# Reading a nanobody interface on an IPExxxVDY family protein

The surface this nanobody covers on its target, an IPExxxVDY family protein, brings together a helix near the C-terminus, short strands and nearby loops, mixing hydrophobic and charged side chains.

Target sequence: MIGKLKQRSIEKIYNKTIDKKVNKNHNLNKVQKVLILLDNESLENVMIANLVNVLSFKKESIDVLVYKEFLKKEDISPLFFTKKDIGLNASLKSDNLKNFVRNDYDLLINYIKTPNLYTNMITLLSKANLKAGFADIDDRLYDIVVADEGLNEAVLNKELKKYLTILNKI

Starting nanobody: QVQLVESGGGLVQAGGSLRLSCAASGSAIRKYAIGWYRQAPGKQRELVAAILLRASSFYADSVKGRFTLSRDNAKNTVYLQMNSLKPEDTAVYYCNVISSPDYWGQGTQVTVSS

Computed backbone of the complex, before any changes:
Amino acid sequence: MIGKLKQRSIEKIYNKTIDKKVNKNHNLNKVQKVLILLDNESLENVMIANLVNVLSFKKESIDVLVYKEFLKKEDISPLFFTKKDIGLNASLKSDNLKNFVRNDYDLLINYIKTPNLYTNMITLLSKANLKAGFADIDDRLYDIVVADEGLNEAVLNKELKKYLTILNKI
Amino acid sequence: QVQLVESGGGLVQAGGSLRLSCAASGSAIRKYAIGWYRQAPGKQRELVAAILLRASSFYADSVKGRFTLSRDNAKNTVYLQMNSLKPEDTAVYYCNVISSPDYWGQGTQVTVSS
């Protein structure tokens, strides 16, 4: 079936890519451009406010990308992506998704609590200098992981503040 | 719970090189973000370099371009290669986890003579 072939091809690219060592620029500049991944658009304003308050980011410097399992007719937003936007061999079919993935963000934060191959693939493909997320999903995706059994975004942000402060990034 | 032991310090002339080792036991070092810190007499301990889980590295401005971090998972060790050493690099060097360090080891003395 085409769906199974697509999924297998993406899994192959994921497994081939995830363990490759990546040359990272040693960038000591403060974090300015941030991408956050959500699985619920209703969290957007709360997460932006928390990032502004806790991490002192500028609201206009935070981009949001929202994974939707399905798009309804009323779901018209450049922020949304689904598994249909990722094709054979992990090709990106959406221009908006390409832009988010290929931008040079200083930091990507993945708040997705129920990750899947497609959301993990987007995290992997992102060019963000630093990637942060919850531990024990796939720690190989991240520079910084935060362990929390409740997968609490506030706990992630609080711990992330400690890391970024020590690294002089905020 | 990981235990970390520093080694490799010594006396070196300005312009010289040293390689410090941070050997881990009790847990795999790849699971931790590791920082190298230094403390000169009369000064506060400062972070000079850090290596994160994906082996991305960050350096203080004072050491950037001269110091290089690496991690050898098979030896369970993080290395700090220090090149073009200056007298102001003289300090006791410590390695530790960078999130909520509990204890500091004895460190390893680096002395750079002019």
């Amino acid at each position: 079936m085409i769906g199974k072939l697509k999924q297998r091809s993406i899994e192959k690219i994921y497994n081939k890519t995830i363990d490759k060592k990546v040359n990272k620029n040693h960038n000591l500049n403060k974090v300015q451009k941030v991408l956050i991944l959500l699985d619920n658009e209703s969290l957007e304003n709360v997460m932006i406010a928390n990032l502004v308050n806790v991490l002192s980011f500028k609201k206009e410097s935070i981009d949001v990308l929202v994974y939707k399992e399905f798009l309804k007719k009323e779901d018209i937003s450049p922020l949304f992506f689904t598994k249909k936007d990722i094709g054979l061999n992990a090709s990106l079919k959406s221009d908006n998704l390409k832009n988010f993935v290929r931008n040079d963000y200083d930091l990507l934060i993945n708040y997705i609590k129920t990750p899947n191959l497609y959301t993990n693939m987007i995290t992997l493909l992102s060019k963000a200098n630093l990637k942060a997320g919850f531990a024990d999903i796939d720690d190989r995706l991240y520079d910084i992981v935060v362990a929390d059994e409740g997968l609490n975004e506030a706990v992630l942000n609080k711990e992330l503040k400690k890391y970024l402060t020590i690294l002089n990034k905020i | 719970q990981v235990q970390l032991v520093e080694s490799g310090g010594g006396l070196v002339q300005a312009g010289g090189s040293l390689r410090l080792s941070c050997a881990a036991s009790g847990s795999a070092i790849r699971k931790y973000a590791i920082g190298w810190y230094r403390q000169a007499p009369g000064k506060q301990r400062e972070l000079v370099a850090a290596i994160l889980l994906r082996a991305s590295s960050f350096y203080a401005d004072s050491v950037k371009g001269r110091f290089t971090l690496s991690r050898d998972n098979a030896k369970n060790t993080v290395y700090l290669q220090m090149n073009s050493l200056k007298p102001e690099d003289t300090a006791v060097y410590y390695c530790n986890v960078i999130s909520s360090p509990d204890y500091w080891g004895q460190g390893t003395q680096v002395t750079v003579s002019s």

Numbering is sequential along each chain, without an antibody scheme. Every structure and outcome here is computed, with no laboratory measurement behind it. Each step is compared with the baseline, the best design up to that point.

## Step 1

The binder's Phe58, in CDR2, rests against the target's Leu130, Leu167 and Lys169. With threonine in place of Phe58, how well is the nanobody predicted to bind?

Result: Probably less well, so the baseline stands. No reliable binding arrangement emerges. Losing the ring may leave the target's leucines poorly covered in this design.

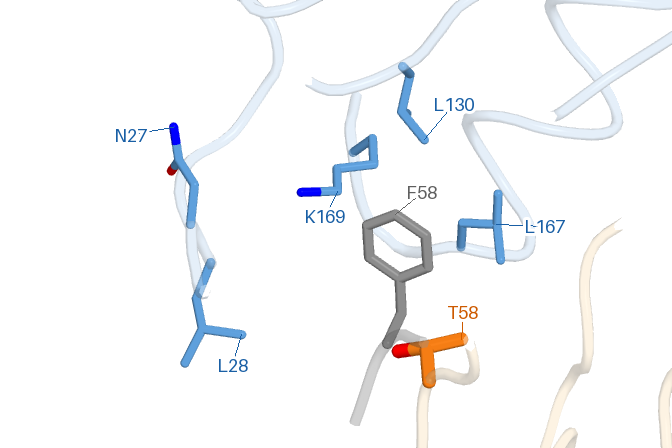
Threonine in place of Phe58 near the target's Leu130, Leu167 and Lys169, with the old side chain gray, the new one orange and target residues blue. Each close-up shows one of several predicted models, with close polar atoms joined by dashes; the text counts only contacts that most of the models share.

## Step 2

The binder's Ser56 (CDR2) hydrogen-bonds to the target's Asp143, and its Ile98 (CDR3) touches the target's Tyr163 and Leu167. Is any binding penalty predicted for glycine in place of Ser56 and leucine in place of Ile98?

Result: Yes, a large one, and both are dropped. The complex becomes uncertain. The missing hydroxyl or the reshaped hydrophobic side chain could be responsible.

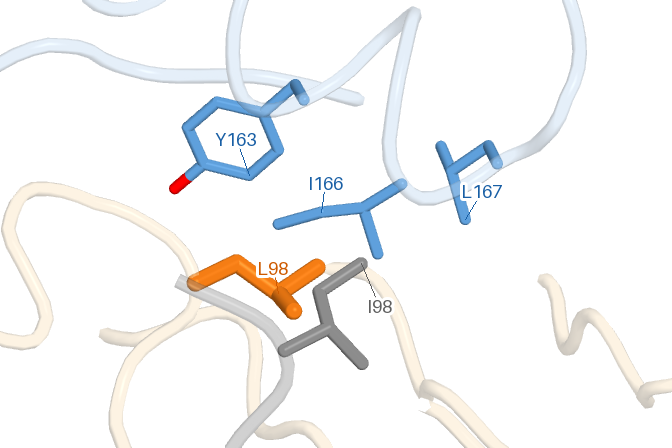
Leucine in place of Ile98, with the target's Tyr163, Ile166 and Leu167.

## Step 3

Beside Ser56 and its bond to the target's Asp143, the binder's Ser57 grazes the target's His26. Is predicted binding tighter or looser with threonine in place of both Ser56 and Ser57?

Result: Tighter, and this becomes the baseline. Thr56 keeps the bond and adds contact with the target's Lys24 and His26. Thr57 pairs its backbone with theirs and hydrogen-bonds to the target's Asn25. The binder's Tyr59 and Lys64 lose their packing on the target's His26 and Leu28, respectively. Threonine's preference for extended backbone may encourage the new pairing.

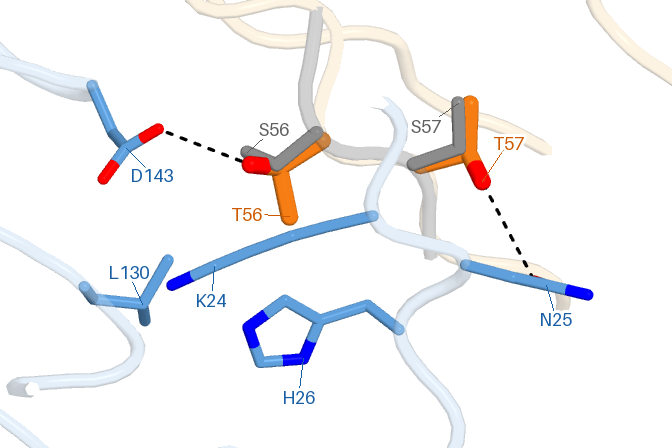
Threonines in place of Ser56 and Ser57, with the target's Lys24, Asn25, His26 and Asp143.

## Step 4

The binder's Tyr59 (CDR2) brushes the target's Asn25, and its Ser100 (CDR3) skims the target's Glu159 and Lys162. How well should it bind with phenylalanine in place of Tyr59 and asparagine in place of Ser100?

Result: Probably about as well, so neither is kept. Phe59 lies against the target's Asn25 and Asn27, with a backbone hydrogen bond to Asn27, while Asn100 makes no lasting contact. Both positions seem peripheral.

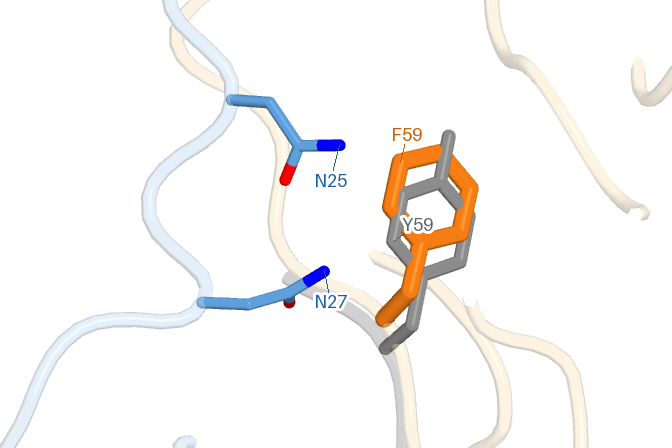
Phenylalanine in place of Tyr59, with the target's Asn25 and Asn27.

## Step 5

The binder's Ile29, in CDR1, has no consistent contact with the target. Does valine in place of Ile29 carry a predicted binding penalty?

Result: None, and no bonus either, so the baseline stays. Valine also sits clear of the target, which likely explains why the trim goes unnoticed.

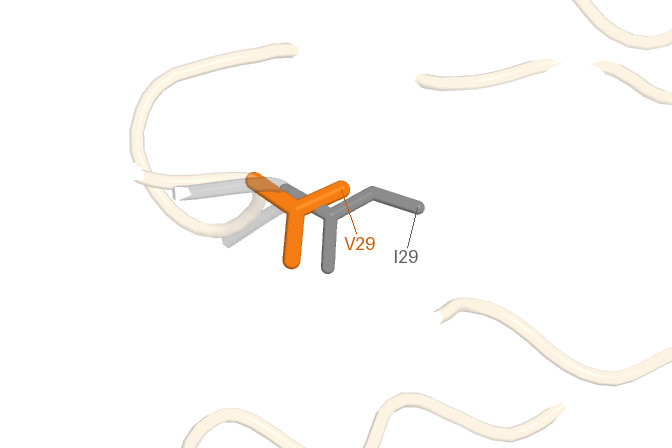
Valine in place of Ile29, with no target residue near enough to draw.

## Step 6

The binder's Leu53 (CDR2) pairs backbones with the target's Asp143 and packs against it and Val145. Its Ser99 (CDR3) hydrogen-bonds to the target's Glu159 and touches Tyr163. Is modelled binding tighter or looser with tryptophan in place of Leu53 and tyrosine in place of Ser99?

Result: Far looser, and the pair is discarded. The nanobody has no dependable placement. Either large ring may crowd a close-fitting site.

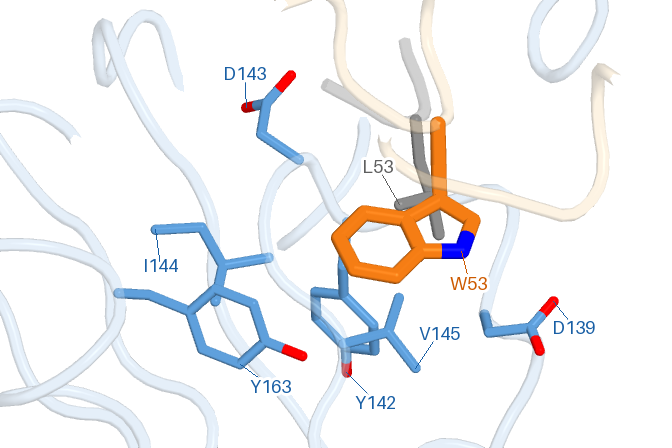
Tryptophan in place of Leu53, with the target's Asp143, Ile144, Val145 and Tyr163.

## Step 7

The binder's Thr57 hydrogen-bonds along the target's Lys24, Asn25 and His26, while Ser99 meets the target's Glu159 and Tyr163. What happens to predicted binding with isoleucine in place of Thr57 and glycine in place of Ser99?

Result: It weakens, and the baseline holds. Ile57 only grazes the target's loop, and Gly99 only brushes the target's Tyr163 and Ile166. The binder's Ile98 gains a backbone hydrogen bond to Tyr163, which apparently cannot offset the bonds lost.

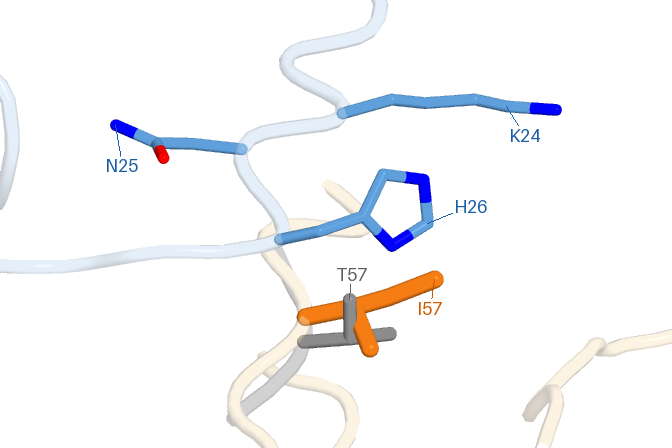
Isoleucine in place of Thr57, with the target's Lys24, Asn25 and His26.

## Step 8

The binder's Leu52 (CDR2) sits against the target's Asp143 and Leu167, and Ile98 against the target's Tyr163 and Ile166. Is a binding penalty expected from histidine in place of Leu52 and valine in place of Ile98?

Result: Yes, a heavy one, so neither stays. No trustworthy complex is modelled. A polar ring and a shorter side chain could each weaken hydrophobic packing against the target's helix.

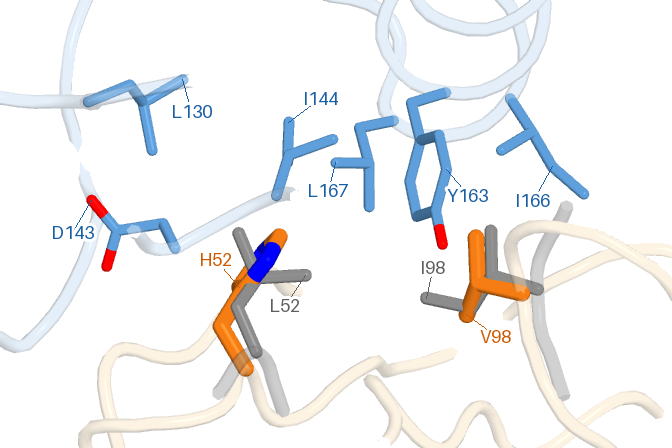
Histidine in place of Leu52 and valine in place of Ile98, overlaid on the baseline's pose, with the target's Asp143, Tyr163, Ile166 and Leu167.

## Step 9

The binder's Leu52 still touches the target's Asp143 and Leu167, and Ser99 the target's Glu159 and Tyr163. Do isoleucine in place of Leu52 and alanine in place of Ser99 tighten or loosen predicted binding?

Result: They loosen it greatly and are set aside. The binding position is unresolved. Isoleucine branches closer to the backbone and may fit poorly, though alanine's contribution cannot be separated out.

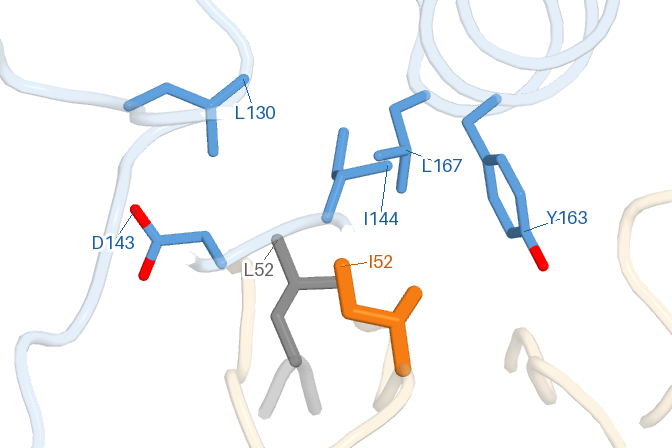
Isoleucine in place of Leu52, with the target's Leu130, Asp143, Ile144 and Leu167.

## Step 10

The binder's Leu52 contacts the target's Asp143 and Leu167, while Thr57 runs along the target's Lys24 to His26. How well is it expected to bind with proline in place of Leu52 and asparagine in place of Thr57?

Result: Probably far less well, leaving the baseline unchanged. No convincing arrangement appears. Proline may distort CDR2 just before its backbone meets Asp143, and asparagine may disturb the loop pairing.

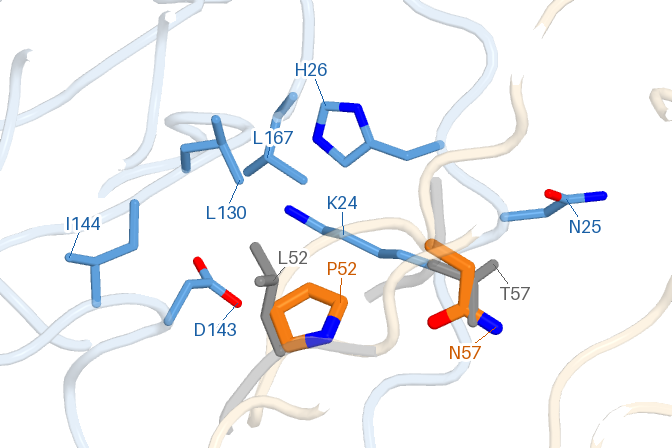
Proline in place of Leu52 and asparagine in place of Thr57, overlaid on the baseline's pose, with the target's Lys24, His26, Asp143 and Leu167.

## Step 11

The binder's Ala33 (CDR1) just reaches the target's Tyr163, and Phe58 now rests on the target's Leu167. Is there a predicted binding penalty for isoleucine in place of Ala33 and threonine in place of Phe58?

Result: None; it's a bonus, and both enter the baseline. Ile33 packs against the target's Ile144 and Tyr163. Thr58 touches the target's Leu28 and hydrogen-bonds to Lys169. The binder's Leu53 gains contact with Ile144 and its Thr56 with Leu28, while contacts with the target's His26 and Lys131 recede.

Thr58 alone hurt in step 1, so its value seems to depend on context, perhaps Ile33's added packing or the neighboring threonines.

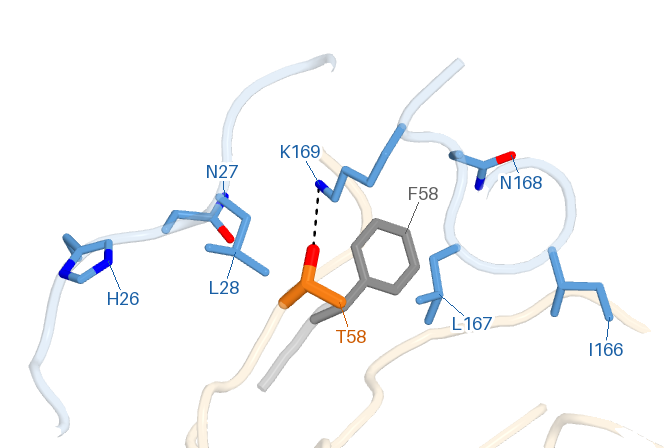
Threonine in place of Phe58, with the target's Leu28, Leu167 and Lys169.

## Step 12

The binder's Arg54 (CDR2) forms a salt bridge with the target's Asp143 and touches Tyr142, close to the like-charged Lys131. Its Ile98 meets the target's Tyr163 and Ile166. Is computed binding tighter or looser with glycine in place of Arg54 and leucine in place of Ile98?

Result: Looser, and neither is adopted. Gly54 makes a backbone hydrogen bond to Tyr142 but no salt bridge, and Leu98 trades Tyr163 for the target's Leu167. The binder also loses Thr58's packing on the target's Lys169 and Tyr59's backbone bond to the target's Asn27. Either change could account for the decline.

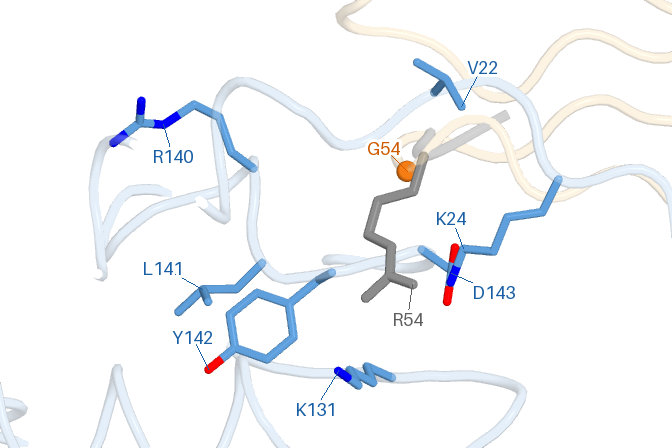
Glycine in place of Arg54, with the target's Lys131, Tyr142 and Asp143.

## Step 13

The binder's Arg54 lies against the target's Tyr142 and pairs its charge with Asp143. How well is the nanobody predicted to bind with tyrosine in place of Arg54?

Result: Probably much less well, so arginine stays. The model finds no assured placement. Tyrosine cannot form the salt bridge, and its rigid ring may fit badly.

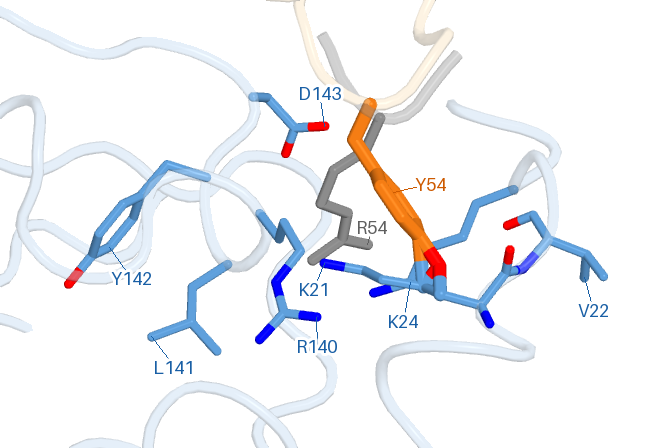
Tyrosine in place of Arg54, with the target's Leu141, Tyr142 and Asp143.

## Step 14

In this baseline the binder's Ser99 rests against the target's Tyr163. Any predicted binding penalty from glycine in place of Ser99?

Result: None; it's a gain, and the baseline takes it up. Gly99 makes a backbone hydrogen bond to the target's Lys162, perhaps because glycine lets CDR3 bend closer to the helix. In hindsight, Ile57 is the likelier cause of step 7's decline, although that baseline differed.

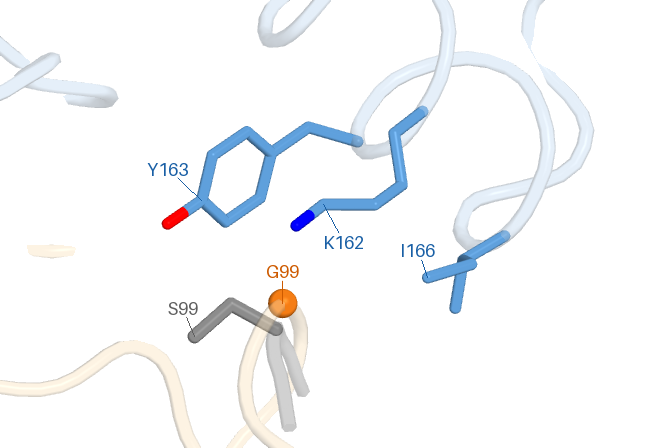
Glycine in place of Ser99, with the target's Lys162, Tyr163 and Ile166.

## Step 15

The binder's Leu52 nestles against the target's Asp143, Ile144 and Leu167, while its Ala55 (CDR2) skims the target's Lys24. Should binding be tighter or looser in the model with tyrosine in place of both Leu52 and Ala55?

Result: Much looser, and both are rejected. Tyr52 keeps leucine's partners and adds the target's Leu130, Tyr55 reaches the target's Lys21, and Ile98 picks up Leu167. Thr58 loses its hydrogen bond to the target's Lys169, but the contacts do not readily explain so large a decline.

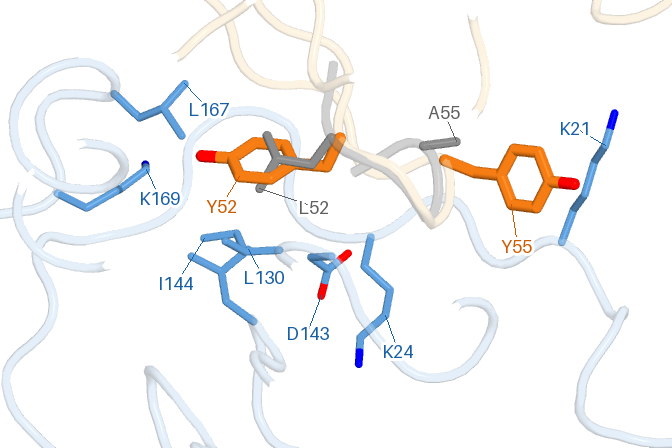
Tyrosines in place of Leu52 and Ala55, with the target's Lys21, Leu130, Ile144 and Leu167.

## Step 16

Besides its salt bridge to the target's Asp143, the binder's Arg54 now touches the target's Lys131, Leu141 and Tyr142. Its Thr58 contacts the target's Leu28 and hydrogen-bonds to Lys169. How does predicted binding fare with tryptophan in place of Arg54 and serine in place of Thr58?

Result: Far worse, so the baseline remains. Trp54 lies against the target's Arg140 and Tyr142 and hydrogen-bonds to Arg140's backbone, while Ser58 keeps only Leu28. Losing the links to Asp143 and Lys169 plausibly outweighs the new contacts.

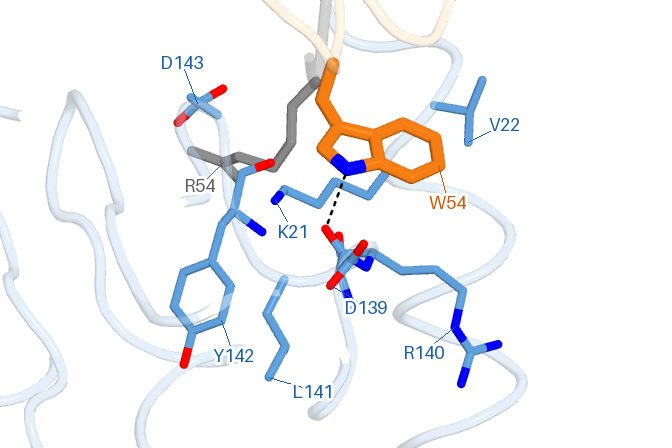
Tryptophan in place of Arg54, with the target's Arg140, Tyr142 and Asp143.

## Step 17

The binder's Arg54 pairs with the target's Asp143 while sitting near the target's positive Lys131. Is a binding penalty predicted for glycine in place of Arg54 on its own?

Result: Yes, and the change is dropped. Gly54 offers just a backbone hydrogen bond to the target's Tyr142. Arginine's salt bridge and packing seem to outweigh any repulsion from Lys131.

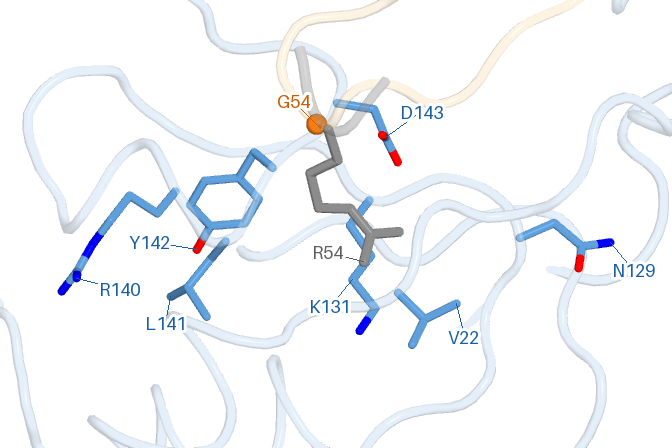
Glycine in place of Arg54, with the target's Lys131, Leu141, Tyr142 and Asp143.

## Step 18

The binder's Arg54 touches both Lys131 and Asp143 of the target, and Ala55 brushes the target's Lys24. Is predicted binding tighter or looser with glutamate in place of both Arg54 and Ala55?

Result: Far looser, and neither is kept. No credible complex is modelled. Despite the nearby lysines, the added negative charge probably clashes with Asp143.

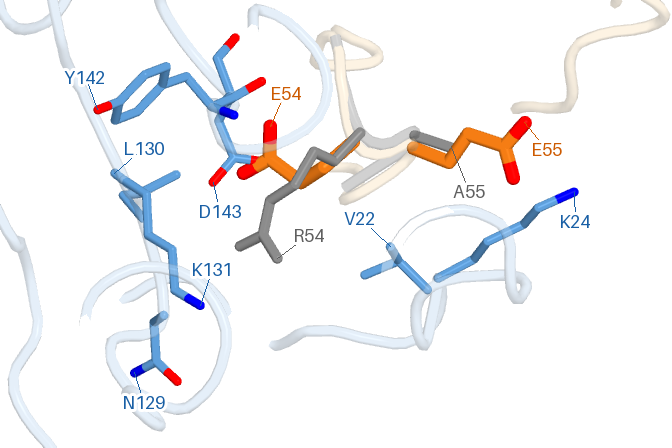
Glutamates in place of Arg54 and Ala55, overlaid on the baseline's pose, with the target's Lys24, Lys131 and Asp143.

## What this target wants

The best design is the baseline from step 14, carrying Ile33, Thr56, Thr57, Thr58 and Gly99. Its interface is modelled with confidence, and it is predicted to bind far better than the starting nanobody.

Final nanobody: QVQLVESGGGLVQAGGSLRLSCAASGSAIRKYIIGWYRQAPGKQRELVAAILLRATTTYADSVKGRFTLSRDNAKNTVYLQMNSLKPEDTAVYYCNVIGSPDYWGQGTQVTVSS

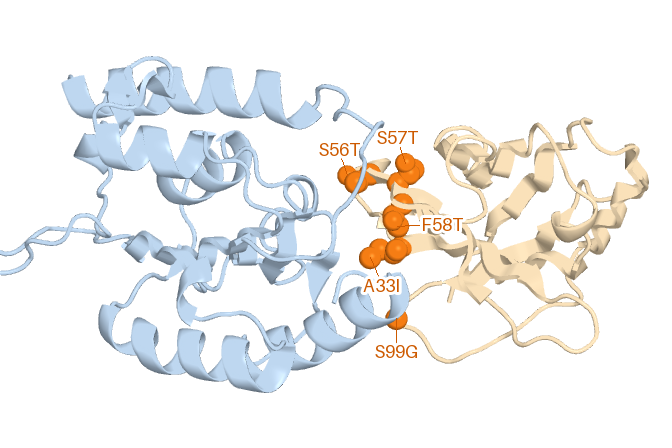
The whole final complex, with the target pale blue, the binder pale orange and side chains that differ from the start as orange spheres.

The predictions favor a binder that grips the target's Asp143 through Leu53's backbone, a positive Arg54 and a hydroxyl at position 56. They also favor aliphatic side chains, the binder's Ile33, Leu47, Leu52, Leu53 and Ile98, over the target's Ile144, Val145, Tyr163, Ile166 and Leu167. Around this core they prefer small residues: threonines at binder positions 56 to 58, with Thr58 reaching the target's Lys169 in this setting, and Gly99 beside the target's Lys162.

They argue against giving up Arg54 or adding bulky rings or negative charge at binder positions 52 to 55. Every variant replacing Leu52 or Ile98 also fares worse, although each carries a second change, so keeping those two is the cautious choice.